# Editing a minibinder against a Pedobacter cyclic nucleotide-binding domain-containing protein

The target is a cyclic nucleotide-binding domain-containing protein from Pedobacter.

Target sequence: MLNPNNNFEHGDLAYLPPELHLLLPFARKRKIPKGSYLIEEGIVSHYFFLVVEGIFRTFRTIDAEEYITGFTFPGDIDGSAYSFFTTDPANETIQAITEAKIIVFYKADFTAQKRKDPALEDFILKLLSNYINILQNRLLEHQSITAEERYLLLLKQQPVESARIPLTYIASFLGISRERLSRIRKLIQV

Starting binder: MSKSNMSKKERKARKISVVGEILDTMAEINYLIERGDNSEETEKLIVYLLKKLFKLYSIYIELFN

In silico complex, binder last:
Amino acid sequence: MLNPNNNFEHGDLAYLPPELHLLLPFARKRKIPKGSYLIEEGIVSHYFFLVVEGIFRTFRTIDAEEYITGFTFPGDIDGSAYSFFTTDPANETIQAITEAKIIVFYKADFTAQKRKDPALEDFILKLLSNYINILQNRLLEHQSITAEERYLLLLKQQPVESARIPLTYIASFLGISRERLSRIRKLIQV
Amino acid sequence: MSKSNMSKKERKARKISVVGEILDTMAEINYLIERGDNSEETEKLIVYLLKKLFKLYSIYIELFN
Repeated sequence: MLNPNNNFEHGDLAYLPPELHLLLPFARKRKIPKGSYLIEEGIVSHYFFLVVEGIFRTFRTIDAEEYITGFTFPGDIDGSAYSFFTTDPANETIQAITEAKIIVFYKADFTAQKRKDPALEDFILKLLSNYINILQNRLLEHQSITAEERYLLLLKQQPVESARIPLTYIASFLGISRERLSRIRKLIQV
Repeated sequence: MSKSNMSKKERKARKISVVGEILDTMAEINYLIERGDNSEETEKLIVYLLKKLFKLYSIYIELFN
């Protein structure tokens, strides 16, 4: 039997979903320098990753402007679901905005191991469904809730880690100016 | 259709249609996942629907920017 902890410290596995234990002997721990690009728009990507430490931003580039669509925090699983499932180039970029630690799971290892345990396919399809729900929420939020409400959701979901995100990135994510965000932050503190 | 070739009424109708197509496509993908049919045919259909979804999503972004 493979030892799933050969290269992992105890805390590295605190966020590991039980379903991923089958892939752990093949998984790879990586330290990621701040500013590194993990997934690049226009390049095929064949992995997903679990964030152990650090924060990532996801964005699209349109006419040389970066539009932030989300953030990824410790405990989150991320990657280009589009590229992973279709084999087409990724449609968004994922960049470390802090120094980070991640656990990488490659598609080739998933493909090999799912033949031994079909439950891996069910888990990966669950991840795809979660990704579809994220996209749906992005669509609906664009049409239905205020920047203040979206900011409050971010703070509620990540009360500690959100403080590490540059305010310019938060403003981009909310679709507002940095000055408008400063006003919102002042109102909430009162 | 280019943005310069469409009336305001046509653009509004296209925005509504694109949002509906996106939501329908998302629902189709989730239905296939919930069925639990891991057949090759189902996998190919999910991939096809993902490609359709992202073409529609690209159109949505252009229409709403």

Every structure and outcome here is computed rather than measured, with binding judged from how predicted interfaces score.

## Step 1

What does K51E do to the starting design?

The variant scores far below it. Lys51, on the binder's second helix, forms a salt bridge with Asp88 in a target loop. Glutamate still packs against the target's Thr86 and adds Tyr82, but it puts a negative charge beside Asp88. Turning attraction into repulsion probably explains the drop.

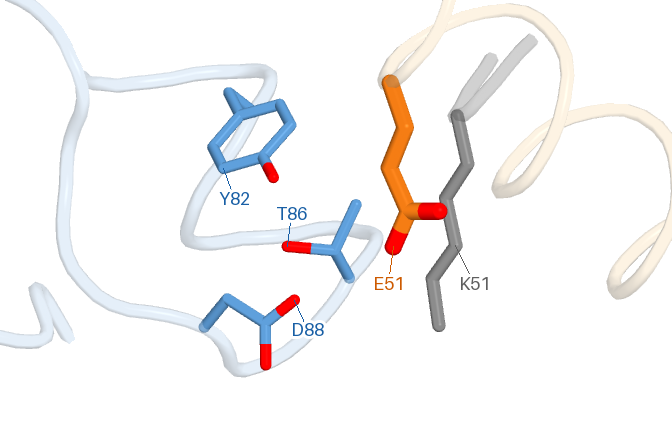
K51E near the target's Tyr82, Thr86 and Asp88, with the old side chain gray, the new one orange and target residues blue. Throughout, dashed lines are the polar contacts of just the one model drawn; the text goes by what most predictions agree on, which may be fewer bonds.

## Step 2

How does F54H fare in the second helix?

It scores about level with the incumbent, the best design so far, which stays. The binder's Phe54 rests against the target's Tyr82, Asn91, Tyr131 and Leu135. Histidine keeps the first two and hydrogen-bonds to Asn91, which may offset the lost packing.

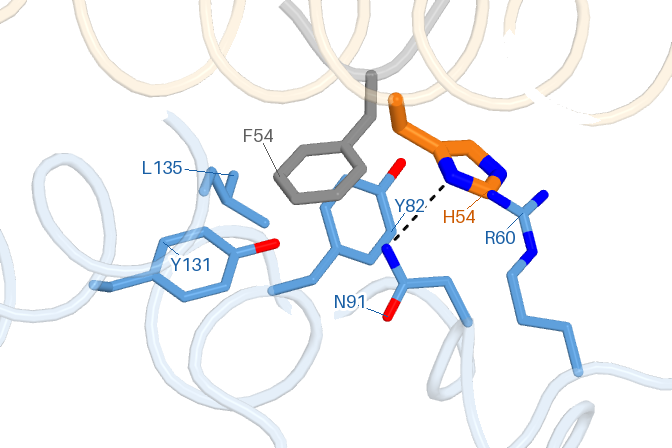
F54H with the target's Arg60, Tyr82, Asn91, Tyr131 and Leu135.

## Step 3

What follows from enlarging a nonpolar side chain with V47L?

Little changes in silico, and the edit is not kept. Valine and leucine at this second-helix position both lie against the target's Thr86, so the extra carbon finds no new partner.

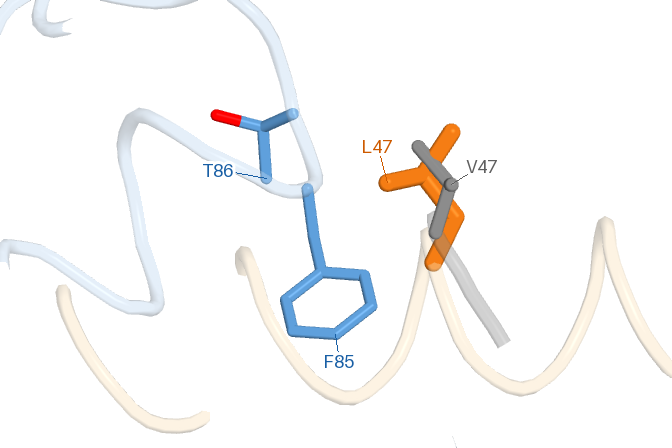
V47L beside the target's Phe85 and Thr86.

## Step 4

What happens with M26K, in the binder's first helix?

The design becomes far less likely to bind, by the model. Methionine nestles against Ile132, Leu135 and Gln136 on a target helix, whereas lysine loses Leu135. A charged tip is probably a poor match for this largely nonpolar patch.

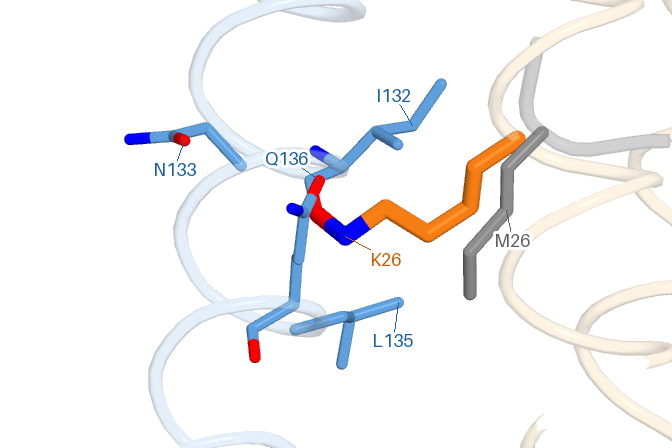
M26K with the target's Ile132, Asn133, Leu135 and Gln136.

## Step 5

How does the design respond to L53P?

It underperforms the incumbent by a wide margin in silico. The binder's Leu53 only grazes the target's Ile132, yet with proline the model cannot place the binder reliably. Proline lacks the backbone NH needed for helical hydrogen bonding, so it likely distorts the second helix.

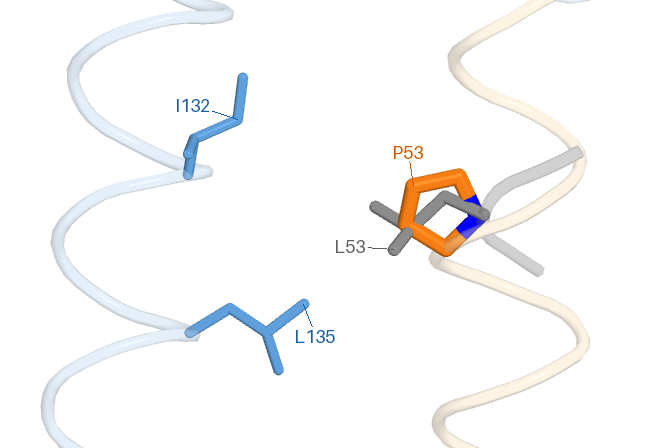
L53P near the target's Ile132 and Leu135.

## Step 6

Where does F54L leave the design?

It scores below the incumbent. Like histidine, leucine keeps the target's Tyr82 and Asn91 while losing Tyr131 and Leu135. However, it offers neither a flat ring nor a hydrogen bond to Asn91, which may be why it fares worse.

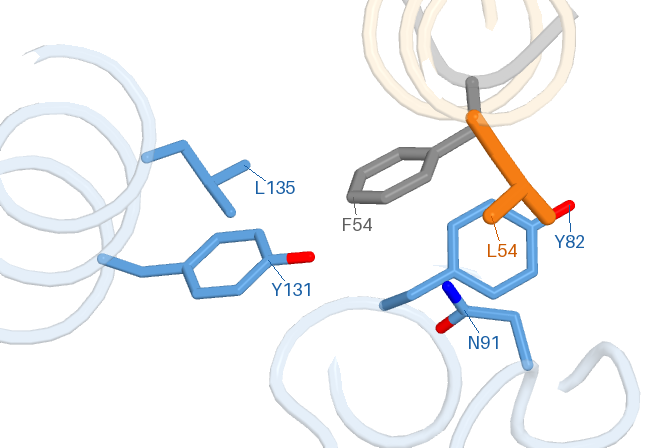
F54L with the target's Tyr82, Asn91, Tyr131 and Leu135.

## Step 7

What is the effect of shortening a first-helix side chain with I29A?

Predicted binding becomes much less likely. The binder's Ile29 packs against the target's Ile132, which alanine hardly reaches. Binder residues Leu23 and Asn30 also lose contacts, suggesting that the isoleucine helps seat the whole helix.

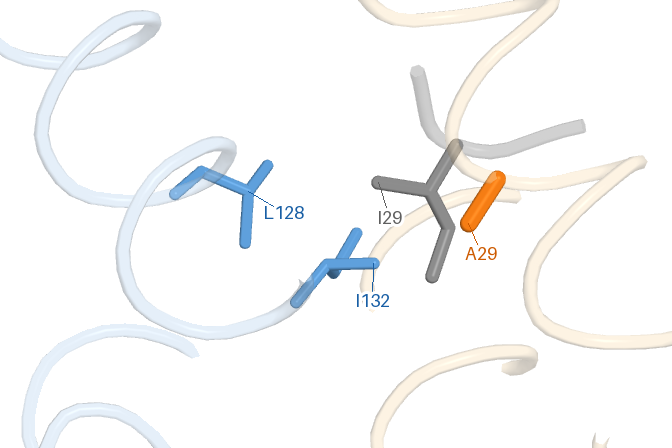
I29A beside the target's Leu128 and Ile132.

## Step 8

How does M26H compare?

This variant outperforms the incumbent in silico and takes its place. Histidine retains all three of methionine's target partners: Ile132, Leu135 and Gln136. Nearby, the binder's Asn30 gains contact with Ile132, while its Tyr57 packs against Leu135 and hydrogen-bonds to that residue's backbone. The compact ring may let its neighbors settle more snugly.

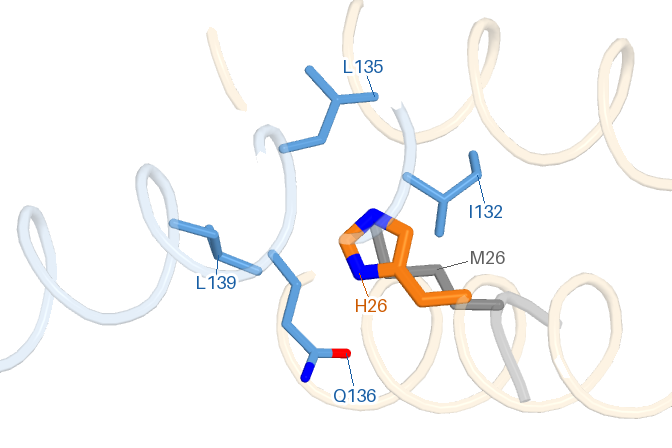
M26H with the target's Ile132, Leu135, Gln136 and Leu139.

## Step 9

With His26 in place, what does N65A do at the binder's C-terminus?

The design is about as likely to bind as before, by the model, so Asn65 stays. Both side chains touch Tyr67 on a target strand, and the amide appears to add little.

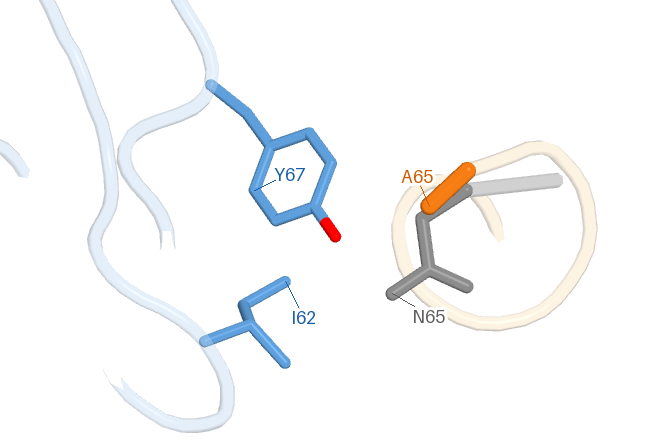
N65A near the target's Ile62 and Tyr67.

## Step 10

What comes of placing a ring in the second helix with S58F?

The result scores below the incumbent. Serine only brushes the target's Arg60, while phenylalanine packs against both Arg60 and Ile62. Despite that added contact, the bulky ring may nudge the binder out of position, as its Asn30 no longer packs against the target's Ile132.

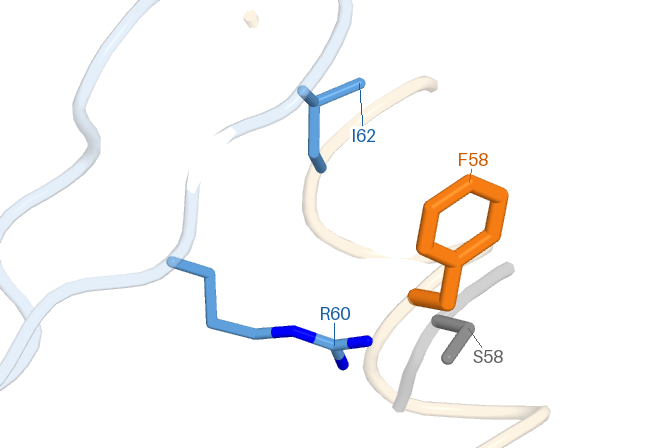
S58F beside the target's Arg60 and Ile62.

## Step 11

And what about S58Q at the same position?

It roughly matches the incumbent in silico and is not carried forward. Glutamine makes only glancing contact with the target's Arg60 and Ile62. Its flexibility may let it fit where a rigid ring is awkward.

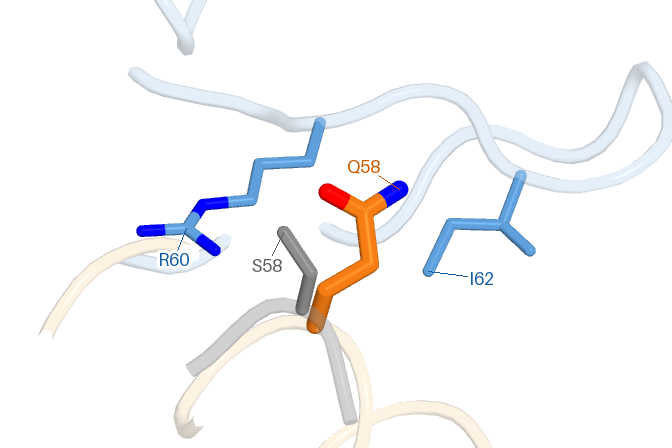
S58Q beside the target's Arg60 and Ile62.

## Step 12

How does L50E play out in the second helix?

By the model, the variant is far less likely to bind. The binder's Leu50 sits against the target's Phe85 and Leu128, and with glutamate no dependable binding arrangement emerges. Burying a negative charge against these nonpolar side chains is probably too costly.

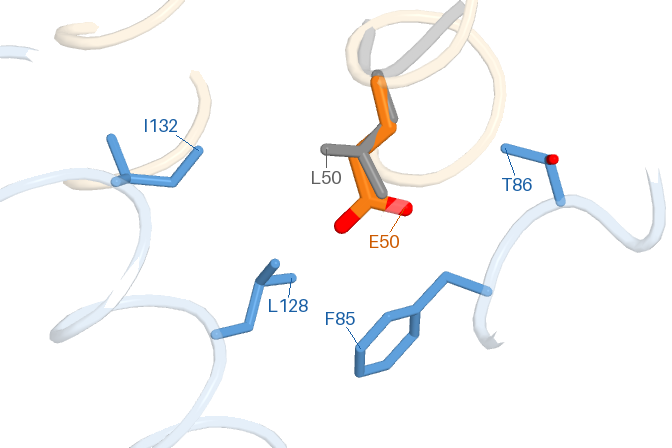
L50E laid onto the incumbent's pose, with the target's Phe85, Thr86, Leu128 and Ile132.

## Step 13

What does the polar-to-nonpolar edit N30L bring to the first helix?

It scores above the incumbent and is carried forward alongside His26. Asparagine hydrogen-bonds to the target's Ser129 and Asn133 and touches Ile132. Leucine gives up both bonds but packs against all three residues. Nonpolar coverage seems worth more here, perhaps because water can supply similar hydrogen bonds.

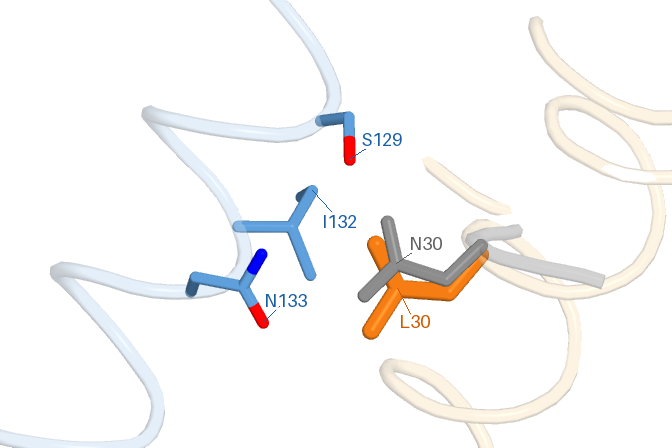
N30L with the target's Ser129, Ile132 and Asn133.

## Step 14

How does the incumbent take H26I?

The variant heavily underperforms in silico. Isoleucine keeps the target's Ile132 and Gln136 but misses Leu135, as lysine did. The binder's Leu23 also loses its hold on the target's Gln136 and Leu140, and its Leu30 loses Asn133. Being nonpolar is apparently not enough, and branching near the backbone may be the wrong shape here.

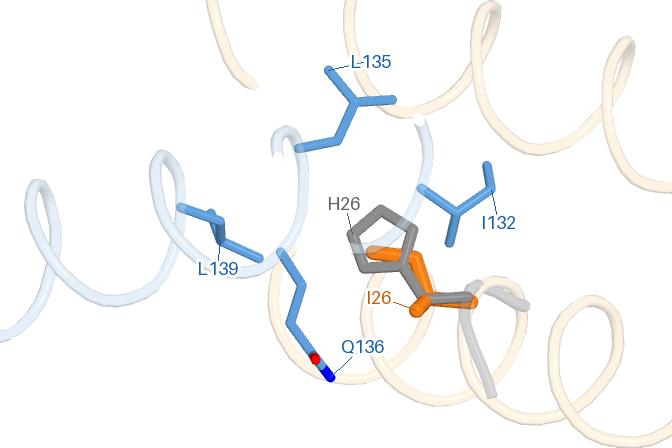
H26I with the target's Ile132, Leu135, Gln136 and Leu139.

## Step 15

What happens when S58G removes a side chain altogether?

The design scores about the same, and the incumbent stands. In this incumbent, Ser58 hydrogen-bonds to the target's Arg60, whereas glycine merely skims Arg60 and Ile62. That bond seems to contribute little.

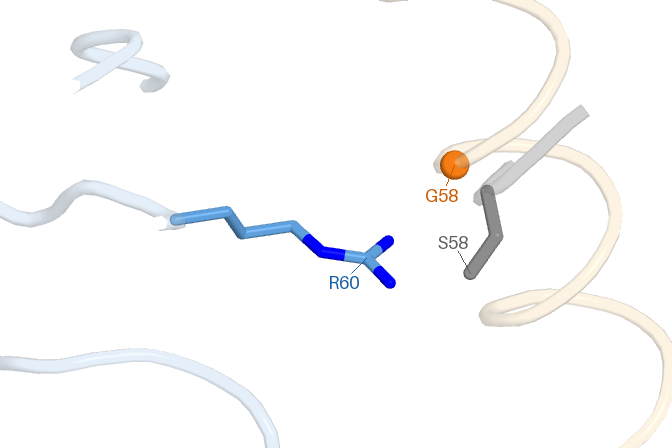
S58G near the target's Arg60.

## What the target wants

The best design carries M26H+N30L. It scores far above the start, and its interface is predicted with confidence.

Final binder: MSKSNMSKKERKARKISVVGEILDTHAEILYLIERGDNSEETEKLIVYLLKKLFKLYSIYIELFN

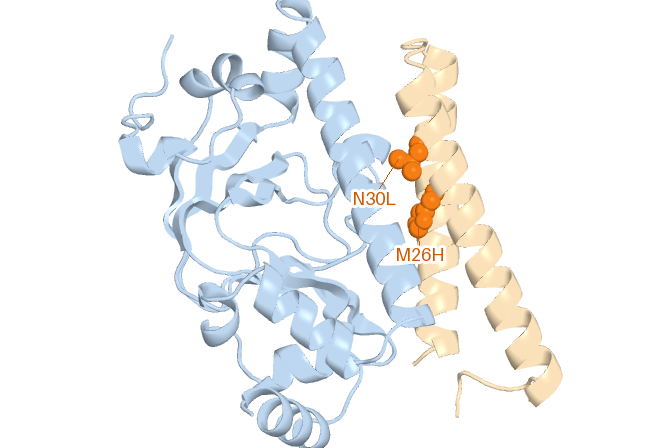
The final complex, with the target pale blue, the binder pale orange and the side chains that differ from the start as orange spheres.

The predictions favor a binder whose first helix packs closely around the target's Ile132. At binder position 26, they prefer a side chain that also reaches Leu135, with histidine ahead of methionine and both far ahead of lysine or isoleucine. Position 29 favors isoleucine's bulk over alanine, and position 30 favors leucine over asparagine, even beside polar target residues. The binder's Leu23 and Ile33 extend this surface, though neither is tested by an edit.

On the second helix, the predictions favor nonpolar Leu50 against the target's Phe85 and Leu128, positively charged Lys51 opposite its Asp88, and a phenylalanine or histidine ring at position 54 against its Tyr82 and Asn91. Binder positions 47, 58 and 65 tolerate some change without gaining from it.

The choices to avoid, by the model, are a charge at binder position 26 or 50, an acid facing the target's Asp88, proline within the second helix, loss of the ring at 54 and a bulky ring at 58.